The target is a bacterial protein of the family "Transposase and inactivated derivatives".

Target sequence: MTYSQNRQTIRLQHYDYTNHSYYFITICCINRLHLFGYVIDNQMILNDCGKIAHDTWLYNQNKRQNIQLHNFIIMPNHIHAIIEIKEQLTNIHQDKFISQSNTIGSIIRGYKSSVSSQLKHIFNHSVWQKNYYEHIIRNEQSYQMISEYISNNPALWEQDRFYGA

Starting nanobody, numbered sequentially along the chain: EVQLVESGGGLVQPGGSLTLSCAASGFTSNSLREAWYRQAPGKKRELVAGIIPGDIALYDDSVKGRFTISRDNAKNSVYLQMNSLRAEDTAVYYCARAQGRSALSVSLVWGQGTLVTVSS

Predicted complex (target, then binder):
Amino acid sequence: MTYSQNRQTIRLQHYDYTNHSYYFITICCINRLHLFGYVIDNQMILNDCGKIAHDTWLYNQNKRQNIQLHNFIIMPNHIHAIIEIKEQLTNIHQDKFISQSNTIGSIIRGYKSSVSSQLKHIFNHSVWQKNYYEHIIRNEQSYQMISEYISNNPALWEQDRFYGA
Amino acid sequence: EVQLVESGGGLVQPGGSLTLSCAASGFTSNSLREAWYRQAPGKKRELVAGIIPGDIALYDDSVKGRFTISRDNAKNSVYLQMNSLRAEDTAVYYCARAQGRSALSVSLVWGQGTLVTVSS
Repeated sequence: MTYSQNRQTIRLQHYDYTNHSYYFITICCINRLHLFGYVIDNQMILNDCGKIAHDTWLYNQNKRQNIQLHNFIIMPNHIHAIIEIKEQLTNIHQDKFISQSNTIGSIIRGYKSSVSSQLKHIFNHSVWQKNYYEHIIRNEQSYQMISEYISNNPALWEQDRFYGA
Repeated sequence: EVQLVESGGGLVQPGGSLTLSCAASGFTSNSLREAWYRQAPGKKRELVAGIIPGDIALYDDSVKGRFTISRDNAKNSVYLQMNSLRAEDTAVYYCARAQGRSALSVSLVWGQGTLVTVSS
């Protein structure tokens, strides 16, 4: 497994905003604690907990066939990501309840729970701040701005320490 | 020439309110983040509040619940509404805008600052 976090998407050259839902997601650590590592020279360095958060995020691509992971980053105390949720056009799951299990909220809840479970022996406190931030990406310009923000997050971190303490 | 100009600072009593404004001009590229910082005498400049893409507002714990950052894209302006002001909020307030330059490189553009004094 490579631990380079700069996952650029090449596939979104012709973004289809009519059939897919694209979400910008931010998930924060409890009390802004630096649980996942540190930034040096504009580069995010994952510790063991950060590697777990990173690998667990990538597992979503293998686990859920109706989503596509785009750019994301694990920072010392938060995560930014773009998730595409493809329209549920297949009837192979045979059930109207599939849309509930594939909602953005259920995906994030499952991710947070999985990371918490894997880290429970390390911390005597919660891993995550309650809830998460989401924004629906509605056009190509917004997608490019958000992807650029994600890629440059380590450079922003080093200079202003917005998420640090 | 890109420029950020802050306004709205002044003298206010504890418990009072002020609205700071930051007008942007000359920018032709995407903003990665807009933010307010403050610097009290003898202290390091610190981040107070920021707006990231998606209009997500983030706050330092010392101001959460009292300060509100907002953006008006039509006026190319960012605002900081400061309520329930305390003496420890006394500082020069700066707005800043981060822009991408190249891969993994950003530039920060700063305003000149506006002084907020909270004193009885």

Nothing here is measured; every structure and every effect on binding is a prediction.

The first mutant is R33Y. In the binder's CDR1, Arg33 forms a salt bridge with target Asp160. With R33Y, predicted binding comes out weaker than for the starting nanobody, which remains the parent sequence. The mutant cannot be placed reliably on the target, so loss of the charge pair is only a plausible explanation.

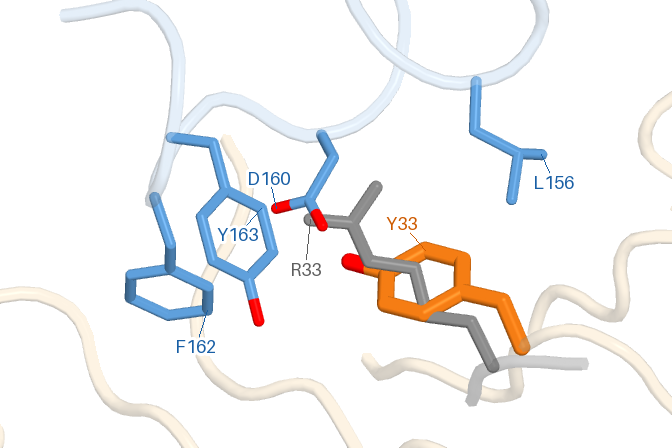
R33Y, with the old side chain in gray, the new one in orange, and target Leu156, Asp160, Phe162 and Tyr163 in blue. Each close-up shows one of several predicted models, with close polar atoms joined by dashes; the description keeps to bonds found in a majority of the models.

G50D+Y59Q changes CDR2, where Gly50 has no stable contact and the backbone of Tyr59 hydrogen-bonds to target Arg32. Relative to the parent sequence, this mutant is predicted to bind far better. Asp50 lies against target Arg161 and forms a salt bridge with it, while Gln59 has no lasting partner.

The pose shifts: binder Arg33 and Tyr37 let go of target Asp160, Arg33 instead rests on target Gln159 and hydrogen-bonds to its backbone, and binder Leu32 reaches target Leu156. The new charge pair is the likely benefit, although this mutant cannot separate the two mutations. Both carry forward in the parent sequence.

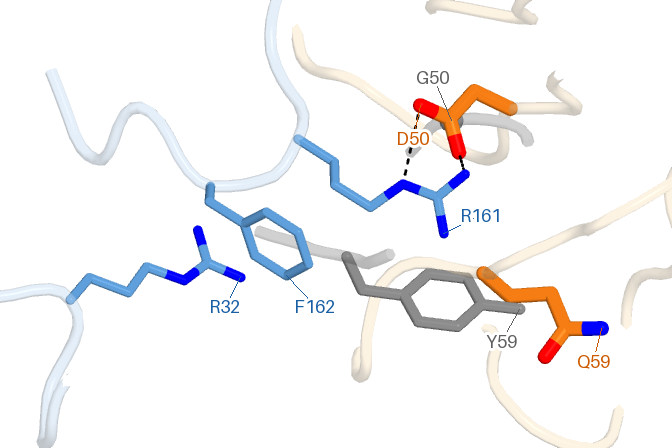
G50D+Y59Q with target Arg32, Arg161 and Phe162.

L58F+L108V replaces Leu58 in CDR2, which lies against target Arg161, and Leu108 in CDR3, which touches target Gln159. Note on this pair: predicted binding goes down. Phe58 still meets Arg161, and the backbone of binder Gln59 gains a hydrogen bond to it, but Val108 loses its contact and binder Leu32 leaves target Leu156. Valine may be too short, though either mutation could be responsible.

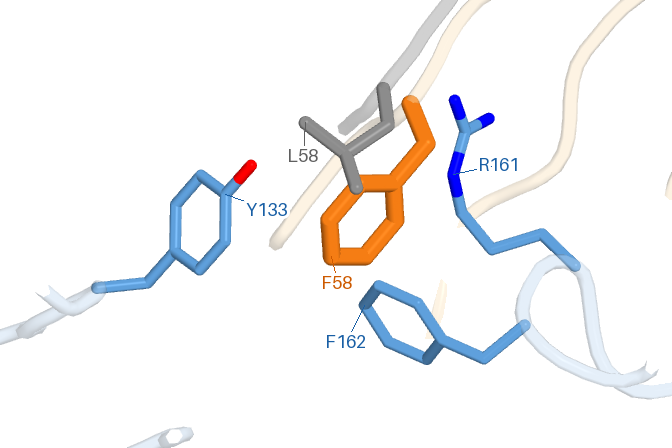
L58F with target Tyr133, Arg161 and Phe162.

I51W alters a CDR2 isoleucine that only grazes target Arg161. With I51W, modelled binding comes out far weaker than for the parent sequence. No dependable pose emerges, and so marginal a contact does not explain the drop. Ile51 may support the loop from within, in a space unsuited to tryptophan.

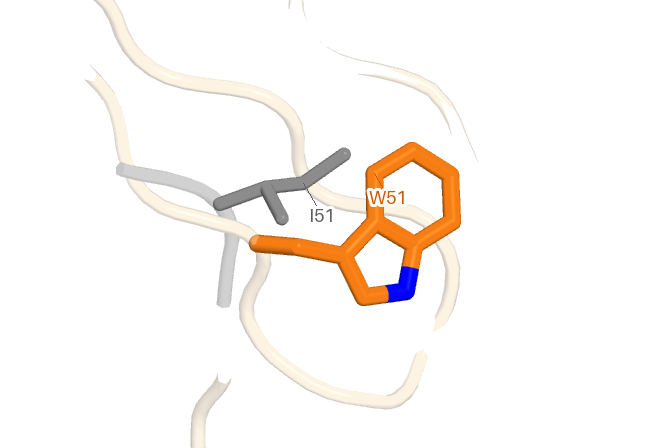
I51W, with no target residue near enough to be drawn.

L32Y replaces the CDR1 leucine that sits against Glu148, Asn152 and Leu156 on the target's helical surface. Relative to the parent sequence, L32Y is expected to bind worse. Tyr32 contacts target Met145 and Glu148. Binder Tyr37 gains a hydrogen bond to the backbone of target Gln159, but binder Arg33 stops packing there, and binder Leu104 loses its backbone bond to target Asn42. The ring probably fits this surface less well than leucine.

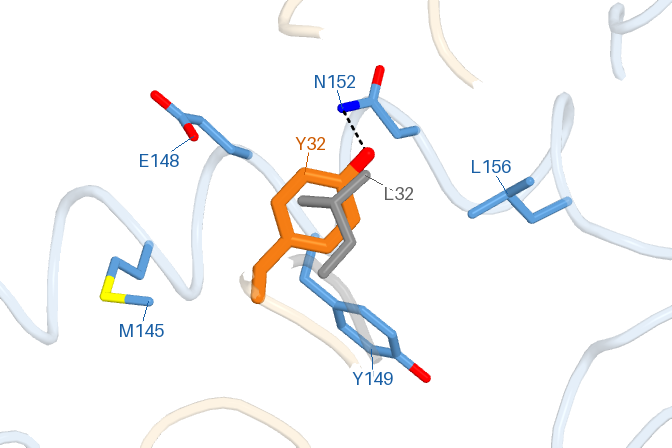
L32Y with target Met145, Glu148, Tyr149, Asn152 and Leu156.

L32Y+A103L pairs that same Leu32 mutation with one at CDR3 Ala103, which just brushes target Asn152. Note on this combination: computed binding goes down sharply. In a shifted pose, Tyr32 touches target Met145, Glu148 and Tyr149 and hydrogen-bonds to Asn152. Leu103 meets target Asn152 and Ala155, and its backbone bonds to target Asn42 in place of binder Leu104. Binder Arg33 again loses its packing against target Gln159. The added contacts do not explain the loss; the extra bulk may push the binder into a poorer position.

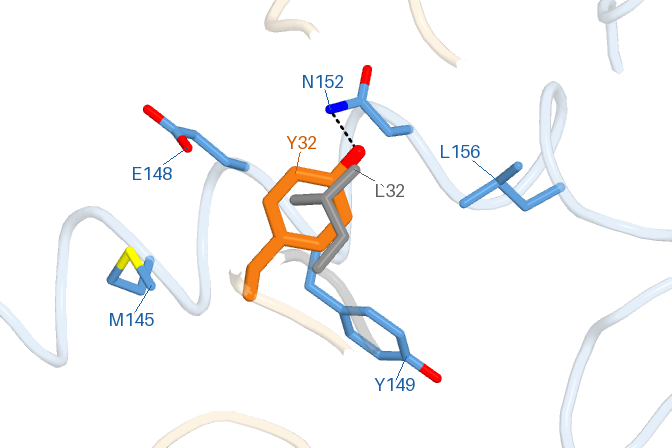
L32Y in the double mutant, with target Met145, Glu148, Tyr149, Asn152 and Leu156.

I52V trims the CDR2 isoleucine that rests on target Phe24 and Tyr149. With I52V, predicted binding comes out much weaker than for the parent sequence. Val52 keeps Tyr149 but no longer reaches Phe24. Valine is only one carbon smaller, which suggests that spanning both aromatic rings matters a great deal.

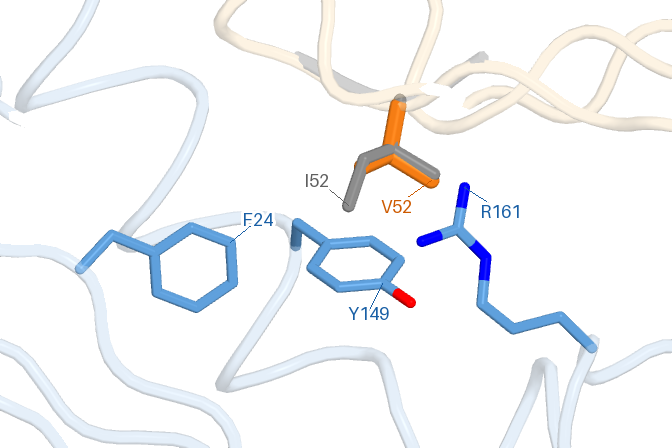
I52V with target Phe24, Tyr149 and Arg161.

D50Y puts an aromatic ring where binder Asp50 forms its salt bridge with target Arg161. Relative to the parent sequence, D50Y is predicted to bind far worse. Tyr50 finds no stable partner and the pose shifts. Binder Arg33 leaves target Gln159 and, with binder Tyr37, returns to target Asp160. Binder Leu32 loses target Leu156, while the backbone of binder Gly54 bonds to target His135. The gained bonds apparently cannot replace the pairing with Arg161.

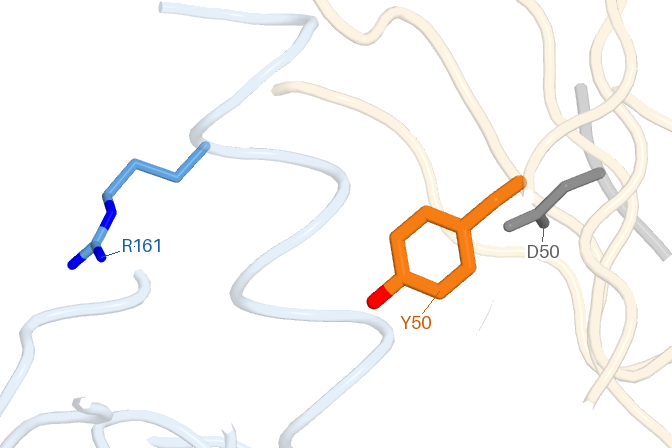
D50Y with target Arg161.

D50G+I56V removes the Asp50 side chain that pairs with target Arg161 and shortens CDR2 Ile56, which touches target Phe24 and His135. Note on D50G+I56V: modelled binding falls steeply. The pose is too uncertain to read contacts from. Losing the salt bridge is a likely cause, and the smaller residue at 56 may add to it.

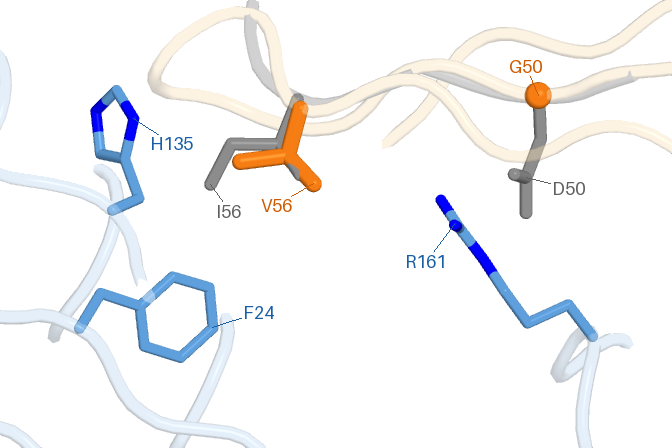
D50G+I56V laid onto the parent's pose, with target Phe24, His135 and Arg161.

D50R reverses the charge of binder Asp50, the partner of target Arg161. With D50R, computed binding comes out far weaker than for the parent sequence. No trustworthy placement is found. An arginine here would face another positive charge, presumably turning attraction into repulsion.

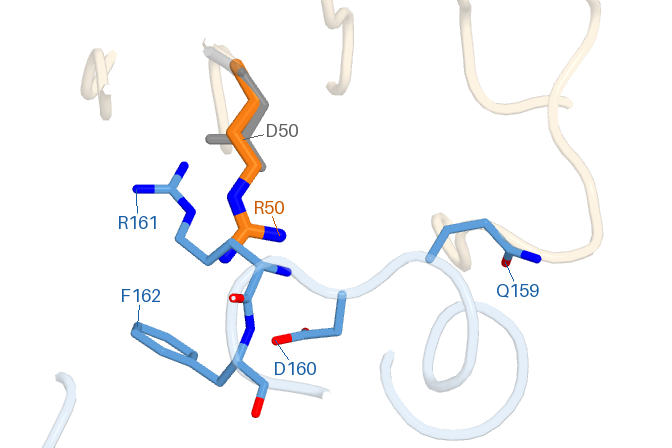
D50R laid onto the parent's pose, with target Gln159, Asp160, Arg161 and Phe162.

I56V+V106P changes Ile56, which contacts target Phe24 and His135, and CDR3 Val106, which contacts target Asn152, Ala155 and Leu156. Relative to the parent sequence, the mutant is expected to bind worse. Val56 keeps His135 and makes a backbone hydrogen bond to target Arg161 but loses Phe24, and Pro106 has no persistent contact. Binder Ala98 picks up Leu156, while binder Arg33 stops packing against target Gln159. Lost hydrophobic contact at either mutated site could account for the result.

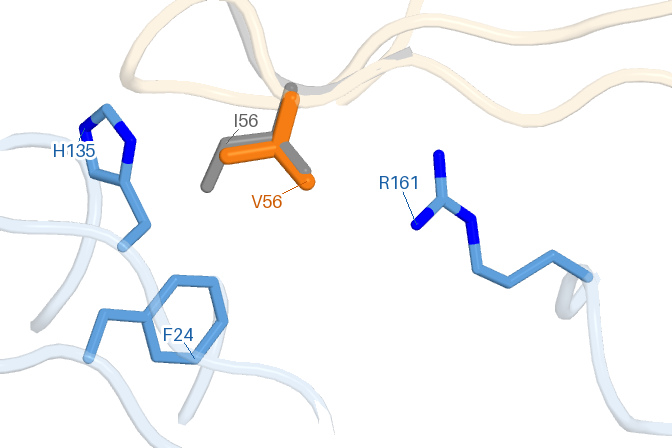
I56V with target Phe24, His135 and Arg161.

D50N+L58Y alters two binder residues that lie against target Arg161, the salt-bridging Asp50 and the nonpolar Leu58. Note on this pair: predicted binding drops a long way. The mutant has no reliable pose. Asparagine is close to aspartate in shape but neutral, which hints that the charge matters, although Tyr58 could also crowd the site.

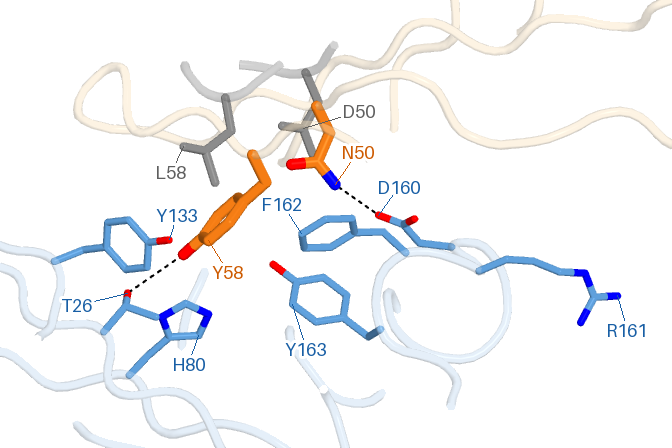
D50N+L58Y with nearby target residues, including Tyr133, Asp160, Arg161 and Phe162.

I51E places an acid at binder Ile51, which makes only glancing contact with target Arg161. With I51E, modelled binding comes out much weaker than for the parent sequence. The binder's position is unresolved, so contacts offer no explanation. That both glutamate and tryptophan fare badly fits a structural role for isoleucine in holding CDR2 in shape.

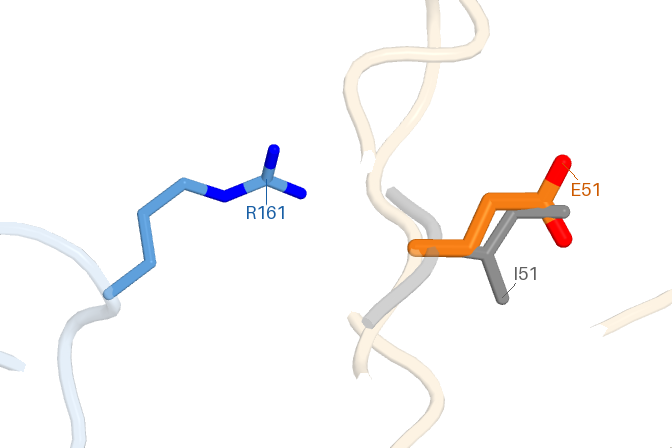
I51E with target Arg161.

L58S+G100R changes Leu58, which leans on target Arg161, and CDR3 Gly100, which has no regular partner. Relative to the parent sequence, this mutant is predicted to bind far worse. Ser58 still touches Arg161, and Arg100 only skims target Glu148 and Asn152. These contacts leave the large loss unexplained. Serine may cover Arg161 less fully, or CDR3 may need the flexibility of glycine.

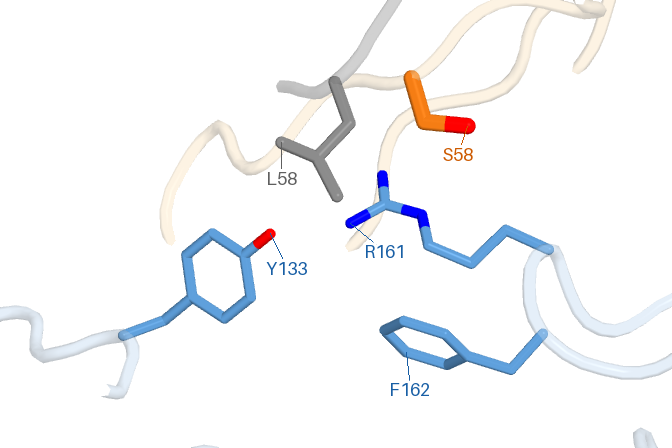
L58S with target Tyr133, Arg161 and Phe162.

D50G+L58E moves the binder's acid from position 50 to 58, replacing two residues that contact target Arg161. Note on D50G+L58E: computed binding goes down heavily. The binder adopts a different pose, in which Gly50 has no stable contact and Glu58 hydrogen-bonds to target His135 and Ser142. A nearby acid does not appear to stand in for Asp50.

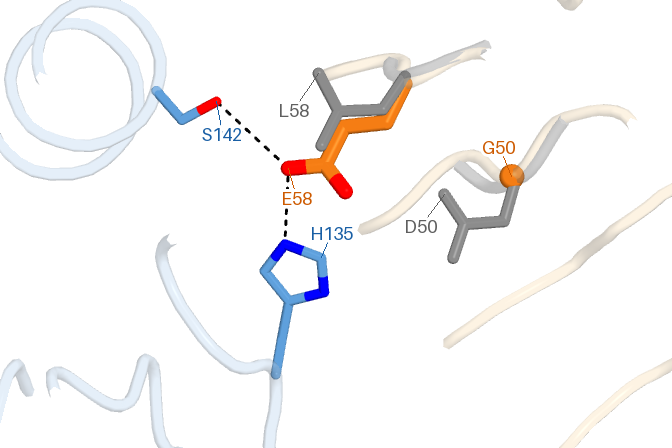
D50G+L58E with target His135 and Ser142, the parent binder laid onto the new pose.

L104S replaces a CDR3 leucine whose backbone hydrogen-bonds to target Asn42. With L104S, predicted binding comes out stronger than for the parent sequence. Ser104 itself makes no lasting contact, but others rearrange. Binder Leu32 trades target Leu156 for Tyr149, binder Arg101 meets target Met145, and binder Tyr37 bonds to the backbone of target Gln159. Binder Arg33 and Val106 give up packing against target Gln159 and Ala155, respectively.

The benefit seems indirect: a small polar residue may suit an exposed position and let CDR3 settle against the target helix. L104S joins G50D+Y59Q in the parent sequence.

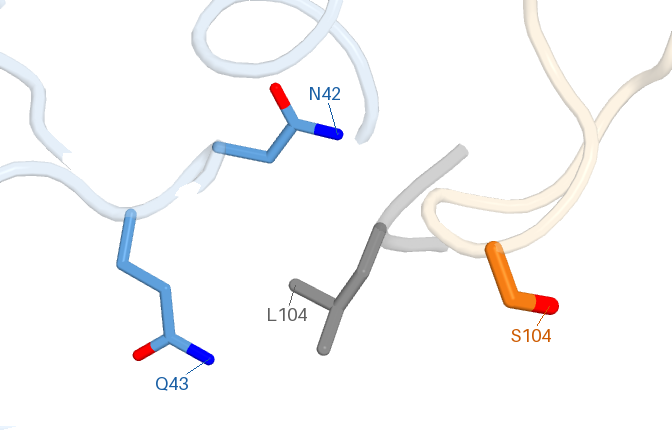
L104S with target Asn42 and Gln43.

R33L changes binder Arg33, which now hydrogen-bonds to the backbone of target Gln159. Relative to the parent sequence, R33L is expected to bind far worse. The pose is different, with Leu33 against target Tyr133. Leucine's side chain cannot donate a hydrogen bond, and together with the earlier tyrosine result this suggests that arginine's reach and charge help orient the binder.

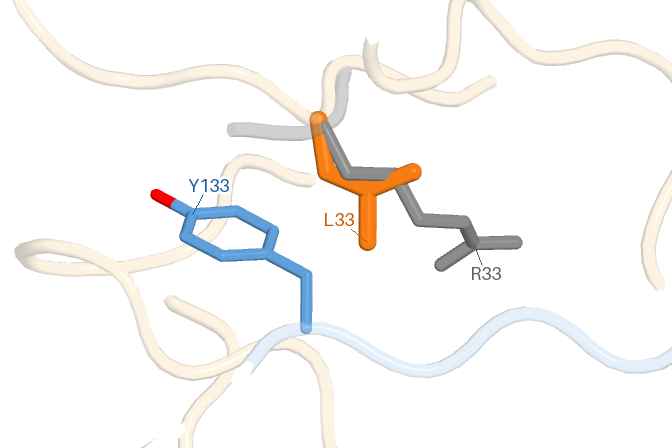
R33L with target Tyr133, the parent binder laid onto the new pose.

I52S puts a small polar residue at binder Ile52, which now contacts target Phe24, Tyr149 and Arg161. Note on I52S: modelled binding falls sharply. No convincing pose is found. As with valine, the likely problem is too little hydrophobic bulk to span the aromatic rings.

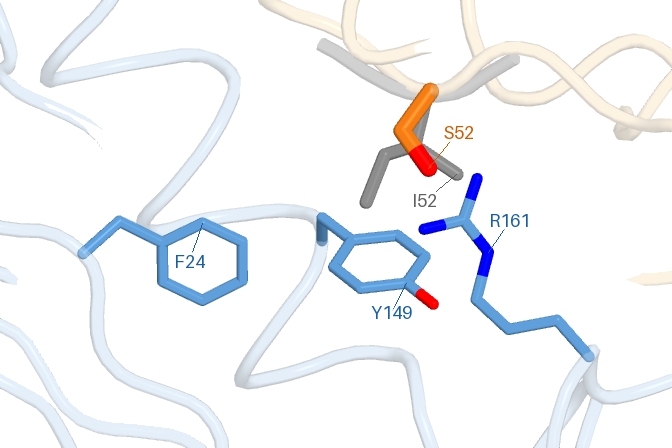
I52S laid onto the parent's pose, with target Phe24, Tyr149 and Arg161.

The best design overall is G50D+Y59Q+L104S. It is predicted to bind far better than the starting nanobody, and its interface is modelled with confidence.

Final sequence: EVQLVESGGGLVQPGGSLTLSCAASGFTSNSLREAWYRQAPGKKRELVADIIPGDIALQDDSVKGRFTISRDNAKNSVYLQMNSLRAEDTAVYYCARAQGRSASSVSLVWGQGTLVTVSS

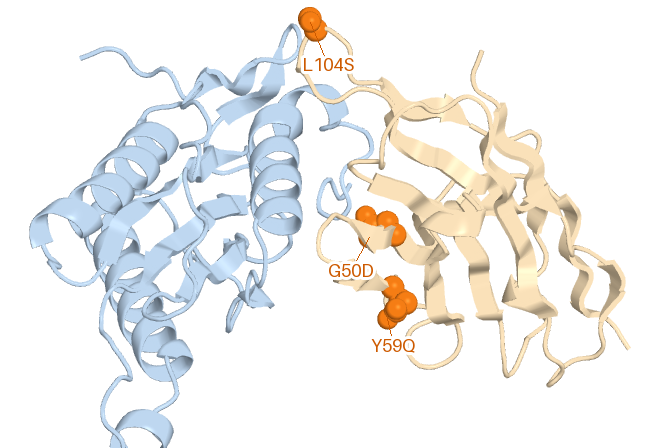
The final complex, with the target in pale blue, the binder in pale orange, and the side chains changed by G50D+Y59Q+L104S as orange spheres.

The predictions favor a binder built around target Arg161. Binder Asp50 supplies the opposite charge, while Leu47, Ile52 and Leu58 surround the arginine with nonpolar surface. Beside this, they favor isoleucine at binder positions 52 and 56, the first spanning target Phe24 and Tyr149 and the second covering Phe24 and His135. Binder Pro53 and Leu32 continue the hydrophobic contact along the target helix at Met145 and Tyr149.

At the target's Gln159 loop, the favored arrangement has binder Arg33 and Tyr37 hydrogen-bonding to the backbone, with Leu108 alongside. In CDR3, Arg101 forms a salt bridge with target Glu148, the backbones of Arg101 and Ala103 bond to target Asn152, and Val106 covers target Asn152 and Leu156. Serine is preferred to leucine at 104. The roles of binder Tyr37, Leu47, Pro53 and Arg101 rest on the modelled structure alone, since none is mutated.

The predictions argue against removing or moving the acid at 50, shrinking Ile52, putting a bulky or charged residue at 51, replacing Arg33, and enlarging Leu32 to tyrosine. The mutations tried at 56, 58, 100, 103, 106 and 108 also warrant caution, though each is disfavored only as part of a pair.